Target, a DUF732 domain-containing protein (possibly a single domain of it): MKAVLISLIFVLSPTAALSNTLRPLDTHTQEILEKRTCQHLKSGLTLGETVNAIKYAVEQNNSRDPSSTLQREVNDIINKARTEMIVKNALKNRCPEFLPRN

Starting antibody Fv: VH: EVQLVQSGAEVKKPGESLKISCKGSGYTFTAGGIGWVRQMPGKGLEWMGIIYPDDSDTRYSPSFQGQVTISADKSISTAYLQWSSLKASDTAMYYCARAVGTKDMPPALFYWGQGTLVTVSS VL: QSVLTQPPSVSGAPGQRVTISCTGSSSNNLGSNAVHWYQQLPGTAPKLLIYGNNYRASGVPDRFSGSKSGTSASLAITGLQSEDEADYYCQSTDDSGDYLVFGGGTKLTVL

Computed backbone of the complex, before any changes:
């Protein structure tokens, strides 16, 4: 039971071993990217284009290149989750006029 | 929806001044930059420079520094490209384009105006 | 000369795959810089096709794709169609990030 919970925590919460090619996103970086999310939307990018631009920026947060296909796949999952969080927070807290309601 | 509408074609003589315009609509004009691109007849695209209308930050390609003036009036969502003294070699198509990007993604030109043909002949 | 080098022309038959290269120079090696691609149909303004190396702009069919490896970027067009006959430009920034640079352009002819 405890071993299963520890394994689930590592899968759901990246550790240094699972994300050693990625730096943590600090609060300052998250704030910058949230503001950029709203800037891109205000400049007329679609939501999809904005998500792609933010994902590109999140991907530049590698501490070193991934050494394996598996590490690259793990990094992609983490970066997609980071991007989703940033865009969701920006839409909720900074530019709610762009929330998809149609 | 997002539109960049440029002023009409111009026929000028060497030595004359000219100011052409690019009016943006369908987006927040001050949220990004407006760039200018030259295309001489039968040639490729050349970057001229960009203005960010929010703070008037203006940056020129080295080839165009001192050759043109880029400006904007954000109250009417309009960017301008102007020459104080036209040359025959200024004959070209001029496009405005909305640049979107930052240091995390170098600017891309997501929307383009229709172009303004400038013909300079003696 | 353009800082970004493209072949002056490429050609292909309908249904085939073509690629257009974009190669950086010593003064702009494309290192970590994103590459964008534009299509210019005859007599029209350019249109964004690909941004951030490999993302398709809104409305661009999935037979257009981009990639980047080291100092080189590539635009691929599969299922070539006659309406793809156009000029194609790559674009990035200079190494300092101060201004944009275009490739010299590639004329695609559909045979």
């Amino acid at each position: 039971m405890k071993a299963v919970l520890i394994s689930l925590i590592f899968v759901l919460s990246p550790t240094a071993a699972l994300s050693n090619t990625l730096r943590p996103l600090d609060t300052h970086t998250q704030e910058i990217l949230e503001k950029r999310t709203c800037q891109h939307l205000k400049s007329g990018l679609t939501l999809g284009e904005t998500v792609n631009a933010i994902k590109y920026a999140v991907e530049q947060n590698n501490s070193r290149d991934p050494s394996s296909t598996l590490q690259r796949e793990v990094n992609d999952i983490i970066n997609k989750a980071r991007t989703e969080m940033i865009v969701k927070n920006a839409l909720k807290n900074r530019c709610p006029e762009f929330l998809p309601r149609n | 929806e997002v539109q960049l509408v440029q002023s009409g074609a111009e026929v000028k003589k060497p030595g004359e001044s000219l100011k052409i315009s690019c009016k943006g609509s369908g987006y927040t004009f001050t949220a990004g930059g407006i760039g200018w691109v030259r295309q001489m007849p039968g040639k490729g695209l050349e970057w001229m420079g960009i203005i960010y209308p929010d703070d008037s930050d203006t940056r020129y390609s080295p080839s165009f520094q001192g050759q043109v003036t880029i400006s904007a009036d954000k109250s009417i969502s309009t960017a301008y490209l102007q020459w104080s003294s036209l040359k025959a070699s200024d004959t070209a198509m001029y496009y405005c384009a909305r640049a979107v990007g930052t240091k995390d993604m170098p600017p891309a030109l997501f929307y383009w105006g229709q172009g303004t043909l400038v013909t300079v002949s003696s | 000369q353009s800082v970004l080098t493209q072949p002056p022309s490429v050609s292909g038959a309908p249904g085939q795959r073509v690629t257009i290269s974009c190669t950086g120079s010593s003064s702009n090696n494309l290192g970590s810089n994103a590459v964008h691609w534009y299509q210019q149909l005859p007599g029209t303004a350019p249109k964004l096709l690909i941004y951030g190396n490999n993302y398709r702009a809104s409305g661009v069919p999935d037979r257009f794709s981009g990639s980047k490896s080291g100092t080189s970027a590539s635009l691929a067009i599969t299922g070539l169609q006659s309406e793809d006959e156009a000029d194609y430009y790559c674009q990035s920034t200079d190494d300092s990030g101060d201004y944009l640079v275009f490739g010299g352009g590639t004329k695609l002819t559909v045979l």

The site spans target Arg36 to Gln60, comprising two helical segments and the loop of Gly44, Leu45 and Thr46 between them. Antibody residues are labelled heavy or light and numbered sequentially along each chain. The structures and binding outcomes described here all come from computation, and none has been measured. Each step is compared with the reference, the best design up to that point.

## Step 1: light Asn53

Isoleucine goes in place of light Asn53, a CDR-L2 residue that only grazes target Tyr56. The mutation is predicted to weaken binding and is dropped. The variant cannot be placed reliably on the target, and so slight an original contact does not explain the loss.

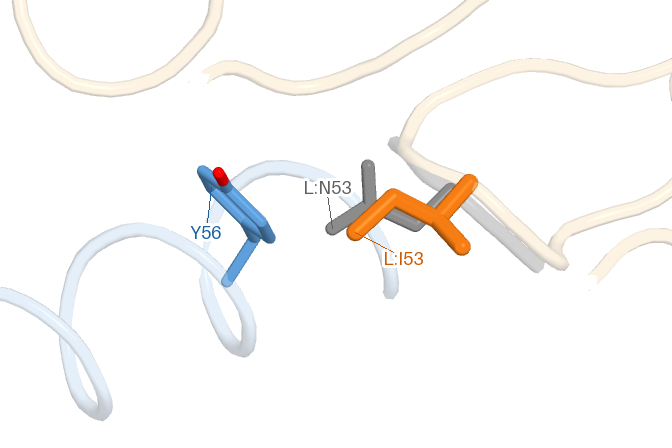
Isoleucine (orange) in place of light Asn53 (gray), with target Tyr56 (blue). Dashes in these pictures mark polar contacts in a single prediction; only those that persist from model to model count as bonds in the text.

## Step 2: light Tyr55

Light Tyr55 rests against target Asn52, and leucine is tried in its place. The variant underperforms in silico, so tyrosine stays. The new binding geometry is uncertain, but a flat ring may cover the asparagine amide better than a branched side chain does.

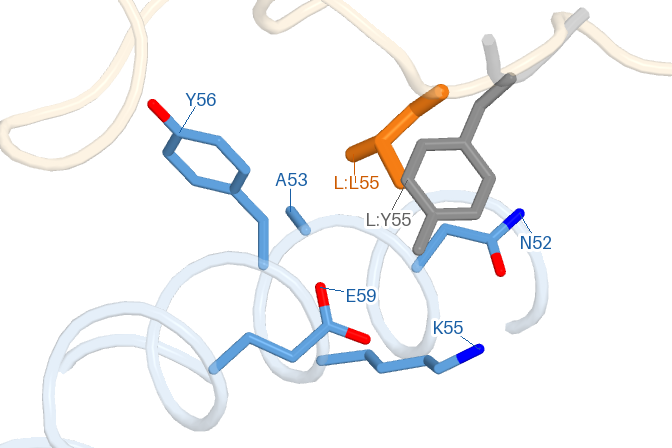
Leucine in place of light Tyr55, with target Asn52, Lys55 and Tyr56.

## Step 3: light Ser32

This step puts tryptophan in place of light Ser32, whose backbone in CDR-L1 hydrogen-bonds to target Tyr56. The mutation is expected to hurt and is discarded. No dependable arrangement emerges; the bulky indole may disturb the loop's approach.

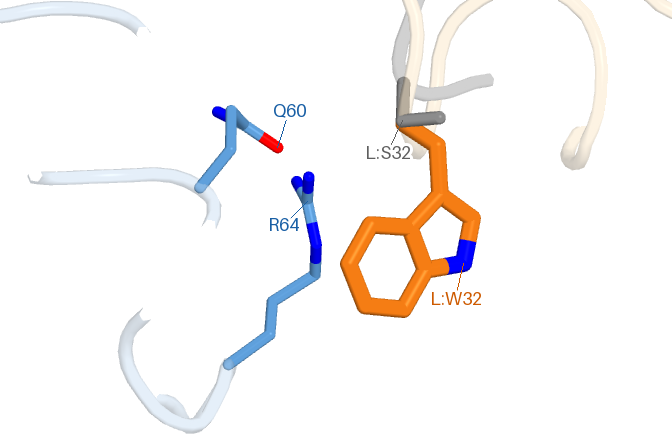
Tryptophan in place of light Ser32, with target Gln60 and Arg64.

## Step 4: heavy Ala31

Leucine is tested in place of heavy Ala31, in CDR-H1, which touches target Lys42 and Ser43 and hydrogen-bonds through its backbone to target Gln39. Predicted binding weakens, and alanine remains. The new contacts are unresolved, though leucine plausibly needs more room than this helix surface allows.

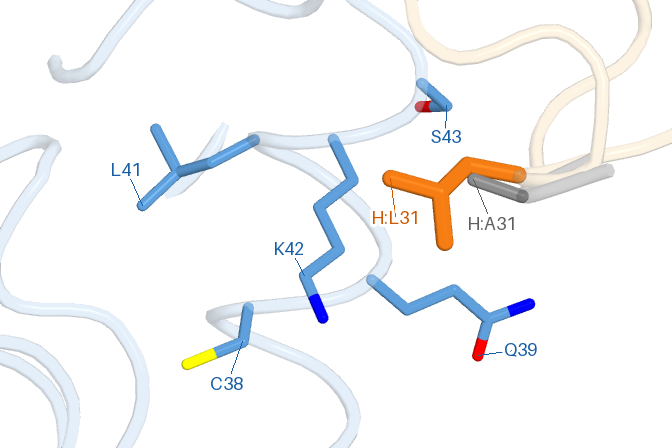
Leucine in place of heavy Ala31, overlaid on the earlier pose, with target Gln39, Lys42 and Ser43.

## Step 5: light Ala34

Light Ala34 lies against target Tyr56 and hydrogen-bonds to it through the backbone. Isoleucine in its place underperforms in silico and is not kept. The modelled complex is too uncertain to interpret, but crowding of the tyrosine is one possibility.

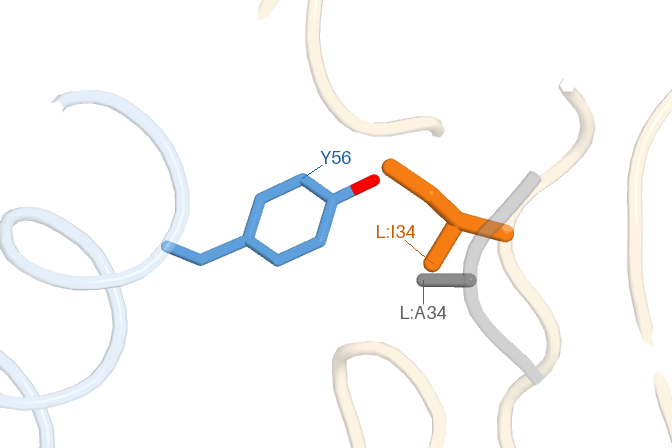
Isoleucine in place of light Ala34, with target Tyr56.

## Step 6: light Tyr51

Lysine goes in place of light Tyr51, a framework residue that contacts target Glu49 and Asn52 and hydrogen-bonds to the latter. This is predicted to weaken binding, leaving the starting design as the reference. No trustworthy pose results. Any attraction to the glutamate presumably fails to make up for the missing ring and hydroxyl.

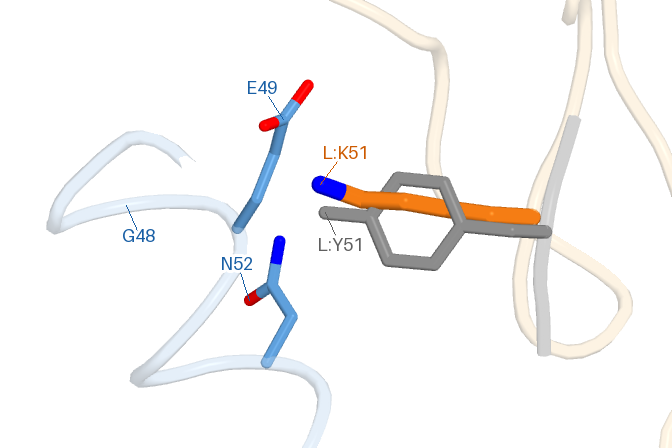
Lysine in place of light Tyr51, overlaid on the earlier pose, with target Gly48, Glu49 and Asn52.

## Step 7: heavy Lys103

Aspartate is tried in place of heavy Lys103, a CDR-H3 residue with no persistent target contact. The variant outperforms in silico and becomes the reference. Aspartate forms no stable contact either, although light Tyr55 now reaches target Tyr56. The gain may be electrostatic, since a negative charge replaces a positive one near target Arg36.

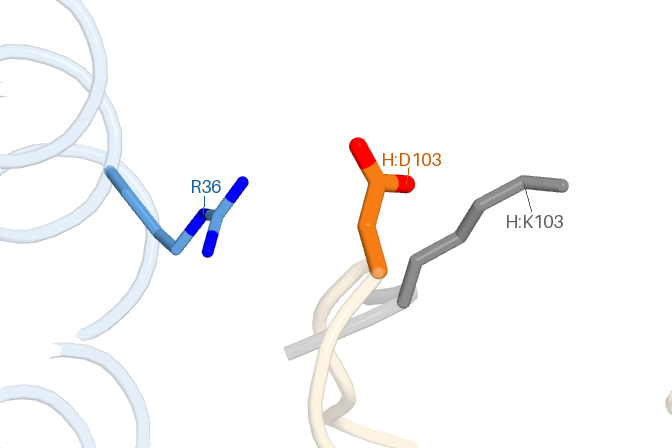
Aspartate in place of heavy Lys103, with target Arg36.

## Step 8: heavy Thr102

Heavy Thr102 leans on target Arg36. Serine in its place is predicted to strengthen binding and is carried forward. It keeps the contact and adds a hydrogen bond to the arginine, perhaps because the hydroxyl orients more freely without threonine's methyl group.

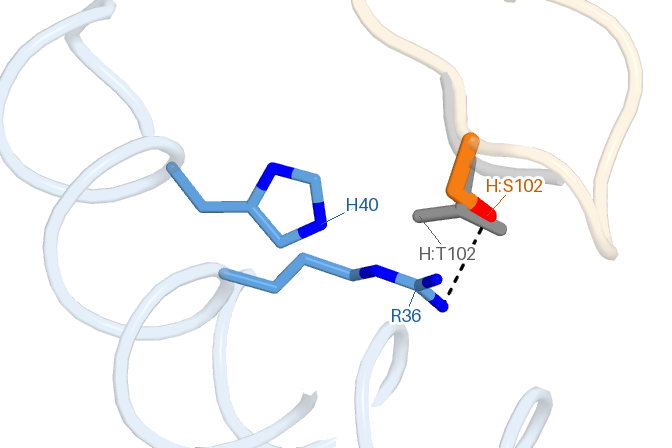
Serine in place of heavy Thr102, with target Arg36 and His40.

## Step 9: light Ser58

This step puts glutamine in place of light Ser58, whose backbone hydrogen-bonds to target Glu49. Predicted binding is essentially unchanged, and the reference stands. Glutamine retains that bond, which needs no particular side chain, and adds a contact with target Thr46 that apparently contributes little.

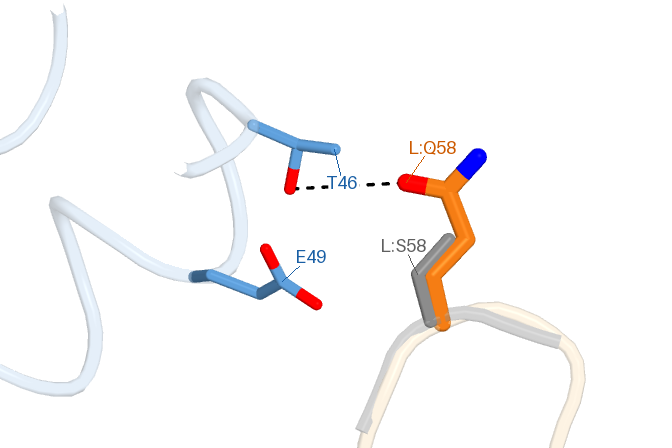
Glutamine in place of light Ser58, with target Thr46 and Glu49.

## Step 10: light Gly52 and Ser58

Leucine goes in place of light Gly52, which just brushes target Tyr56, and aspartate in place of light Ser58, whose backbone bonds to target Glu49. Together they are expected to help, and both enter the reference.

Leucine settles against target Ala53 and Tyr56, while heavy Met105 loses contact with that tyrosine. Aspartate sits close to the like charge of target Glu49, which is ordinarily unfavorable. Added hydrophobic packing is a plausible explanation, but neither mutation is tested alone, so neither can be credited.

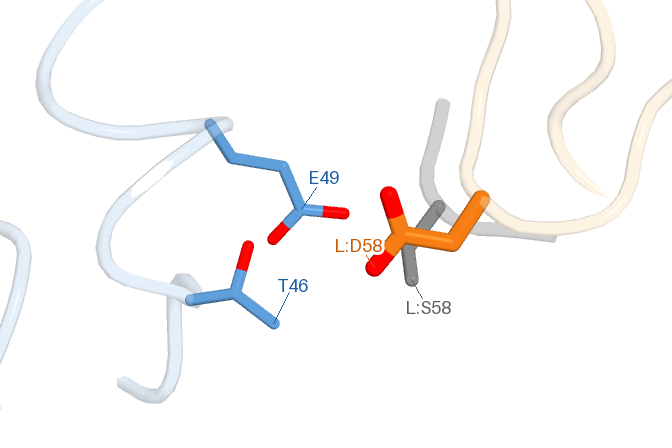
Aspartate in place of light Ser58, with target Thr46 and Glu49.

## Step 11: heavy Val100 and light Tyr51

Leucine in place of heavy Val100, which now touches target Ser43 and Leu45, is paired with threonine in place of light Tyr51, the partner of target Glu49 and Asn52. The pair is predicted to weaken binding greatly and is rejected. With no reliable placement of the variant, crowding by leucine and loss of the tyrosine ring both remain possible causes.

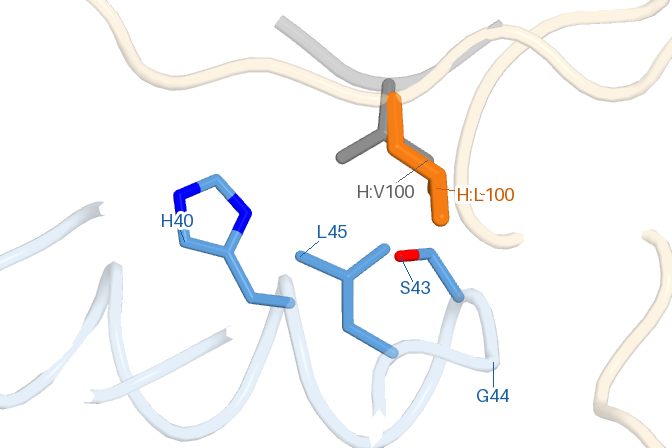
Leucine in place of heavy Val100, overlaid on the earlier pose, with target His40, Ser43 and Leu45.

## Step 12: heavy Phe110

Heavy Phe110, in CDR-H3, covers target Leu45 and Glu49. With arginine in its place, the design underperforms in silico and is set aside. Arginine keeps both contacts and forms a salt bridge with the glutamate. Light Asp58 gains contacts with target Thr46 and Glu49, while heavy Val2 leaves target Gly44. The ion pair probably does not compensate for losing an aromatic surface beside the leucine.

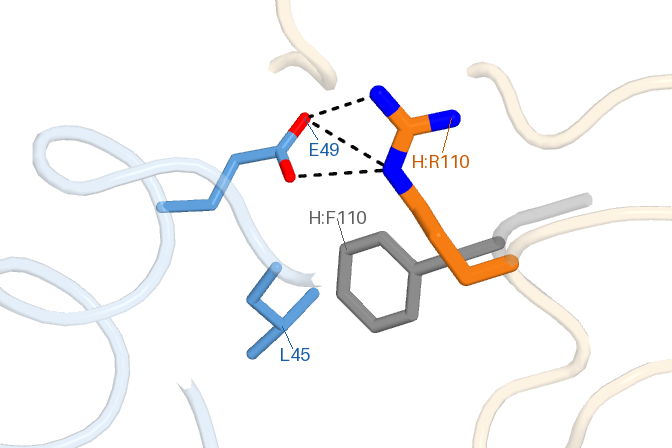
Arginine in place of heavy Phe110, with target Leu45 and Glu49.

## Step 13: heavy Val100

Histidine is tested in place of heavy Val100, which abuts target Ser43 and Leu45. The mutation is expected to hurt severely, so valine stays. Histidine hydrogen-bonds to target His40 and Ser43 and lies against His40 and Leu45, and heavy Thr28 gains a hydrogen bond to the target Lys42 backbone. Accommodating a larger, polar ring may cost more than these bonds return.

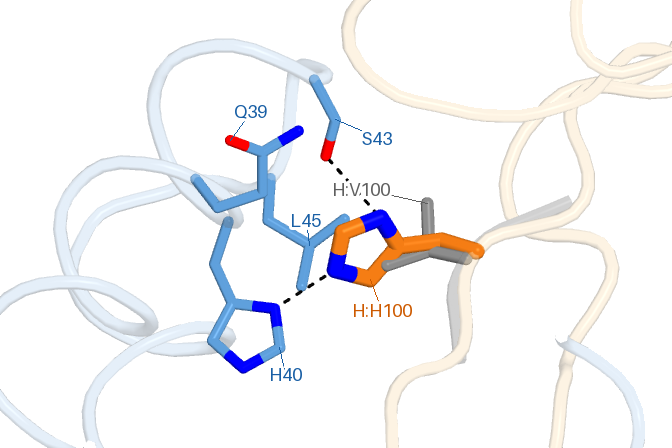
Histidine in place of heavy Val100, the earlier binder overlaid on the new pose, with target His40, Ser43 and Leu45.

## Step 14: heavy Tyr27 and Val100

Asparagine goes in place of heavy Tyr27 and phenylalanine in place of heavy Val100. Both original residues touch target Ser43, and the valine also meets target Leu45. The variant underperforms by a wide margin in silico, and neither mutation is kept.

Phenylalanine spans target Ser43, Gly44 and Leu45, but asparagine makes no lasting contact. Heavy Thr28 loses its backbone bond to target Lys42, and heavy Arg98 its packing against target Ser43. Either mutation could loosen the fit around this helix end.

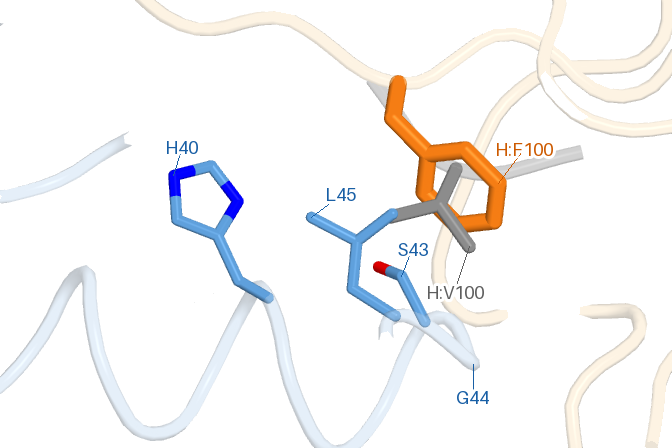
Phenylalanine in place of heavy Val100, with target Ser43, Gly44 and Leu45.

## Step 15: heavy Asp103 and light Leu52

Lysine returns in place of heavy Asp103, which skims target Arg36, and glycine in place of light Leu52, which rests on target Ala53 and Tyr56. The double reversion is predicted to weaken binding and is not adopted.

Lysine scarcely meets the arginine, and glycine hardly reaches the tyrosine. Heavy Ser102 recovers a hydrogen bond to target Arg36 that the reference lacks, heavy Met105 regains target Tyr56, and light Asp58 touches target Thr46. Lost leucine packing, charge repulsion or both may outweigh these additions.

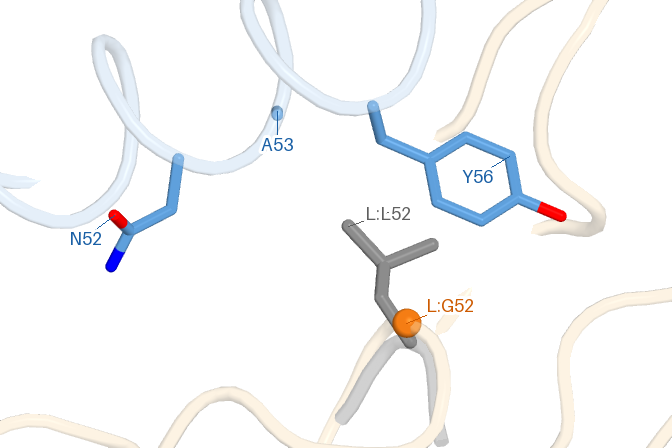
Glycine in place of light Leu52, with target Asn52, Ala53 and Tyr56.

## Step 16: heavy Ala31 and Ser102

Valine in place of heavy Ala31, which contacts target Lys42 and Ser43, accompanies isoleucine in place of heavy Ser102, which contacts target Arg36. The combination is expected to hurt, and the reference holds.

Valine adds target Gln39, while isoleucine meets target Ala53 instead of the arginine. Heavy Asp104 loses its salt bridge to target Arg36 and its contact with Ala57. Target Tyr56 trades packing with light Ala34 for heavy Met105, and light Asp58 meets target Glu49. A rearranged CDR-H3 may be responsible, though the mutations' effects cannot be separated.

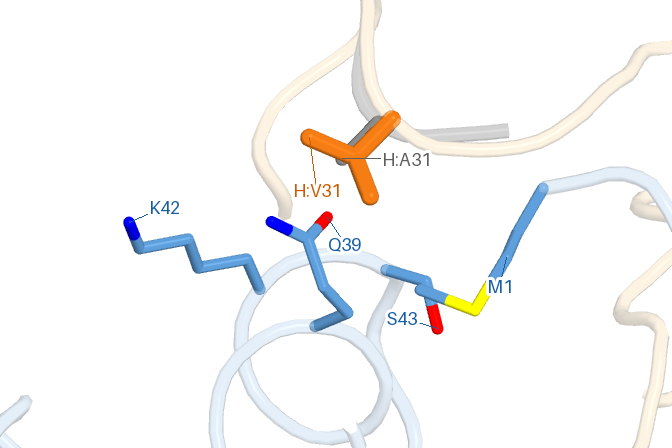
Valine in place of heavy Ala31, the earlier binder overlaid on the new pose, with target Gln39, Lys42 and Ser43.

## Step 17: leucine at heavy 103

Heavy Asp103 makes only glancing contact with target Arg36. Leucine in its place underperforms in silico and is dropped. Its contact is just as marginal, which suggests that the lost charge matters more than packing.

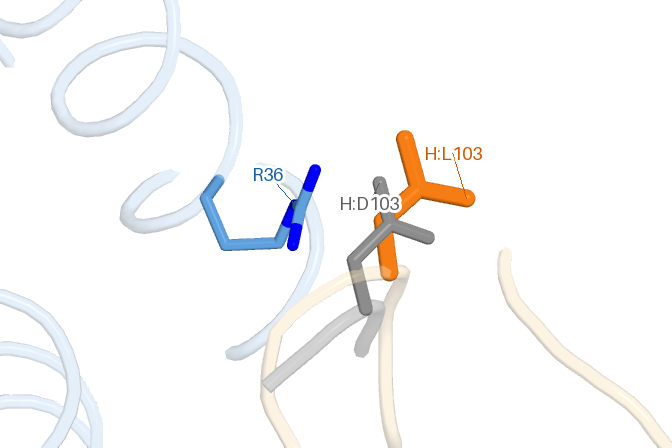
Leucine in place of heavy Asp103, with target Arg36.

## Step 18: methionine at heavy 103

Methionine is tried in place of heavy Asp103, on the fringe of target Arg36. Predicted binding weakens, and aspartate is retained. Methionine finds no consistent partner. Aspartate's advantage over lysine, leucine and methionine fits an attraction to the arginine acting at a distance.

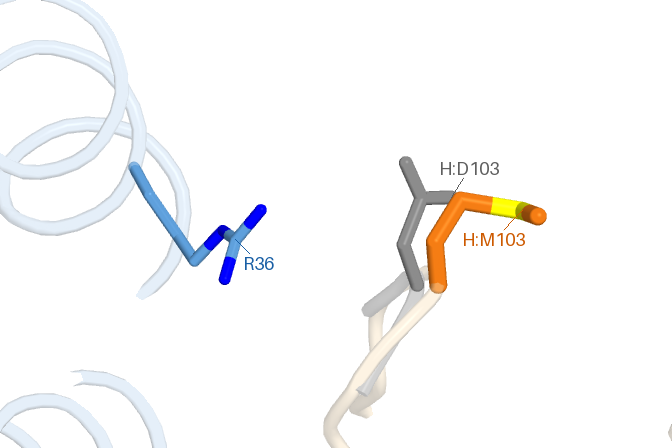
Methionine in place of heavy Asp103, with target Arg36.

## Resulting design

The best design overall is the reference from step 10: VH: EVQLVQSGAEVKKPGESLKISCKGSGYTFTAGGIGWVRQMPGKGLEWMGIIYPDDSDTRYSPSFQGQVTISADKSISTAYLQWSSLKASDTAMYYCARAVGSDDMPPALFYWGQGTLVTVSS VL: QSVLTQPPSVSGAPGQRVTISCTGSSSNNLGSNAVHWYQQLPGTAPKLLIYLNNYRADGVPDRFSGSKSGTSASLAITGLQSEDEADYYCQSTDDSGDYLVFGGGTKLTVL

It carries serine in place of heavy Thr102, aspartate in place of heavy Lys103, leucine in place of light Gly52 and aspartate in place of light Ser58. It far outperforms the starting design in silico, and its interface is predicted with moderate confidence.

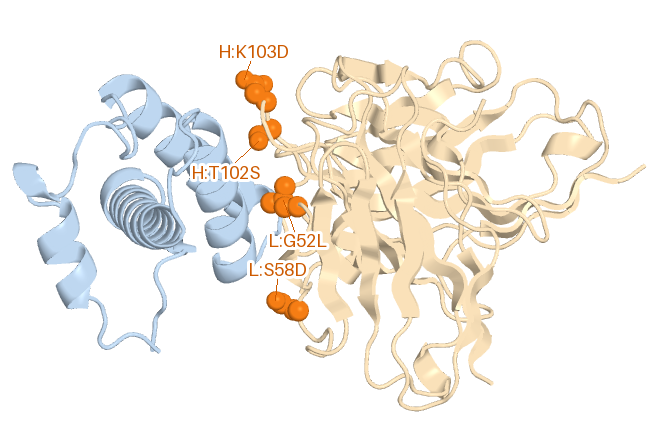
The final complex, with the target pale blue, the antibody pale orange and the mutated side chains as orange spheres.

Around target Arg36, the predictions favor a small polar residue followed by acidic ones: heavy Ser102, Asp103 and the salt-bridging Asp104. From target Lys42 to Leu45, they favor compact side chains at heavy Ala31 and Val100 and an aromatic ring at heavy Phe110, with further contacts from heavy Tyr27, Thr28, Arg98 and Tyr111. Along the second helix, they favor light Tyr51 and Tyr55 against target Asn52 and a small light Ala34 against target Tyr56. Light Leu52 adds hydrophobic cover there, although its benefit is seen only together with light Asp58.

The predictions disfavor extra bulk at light 32 and 34, heavy 31 and especially heavy 100, where every variant tried fares far worse, alone or in combination. They also disfavor replacing the contacting aromatic rings or removing the negative charge at heavy 103. A new hydrogen bond or salt bridge is not by itself a reason to expect stronger binding at this site.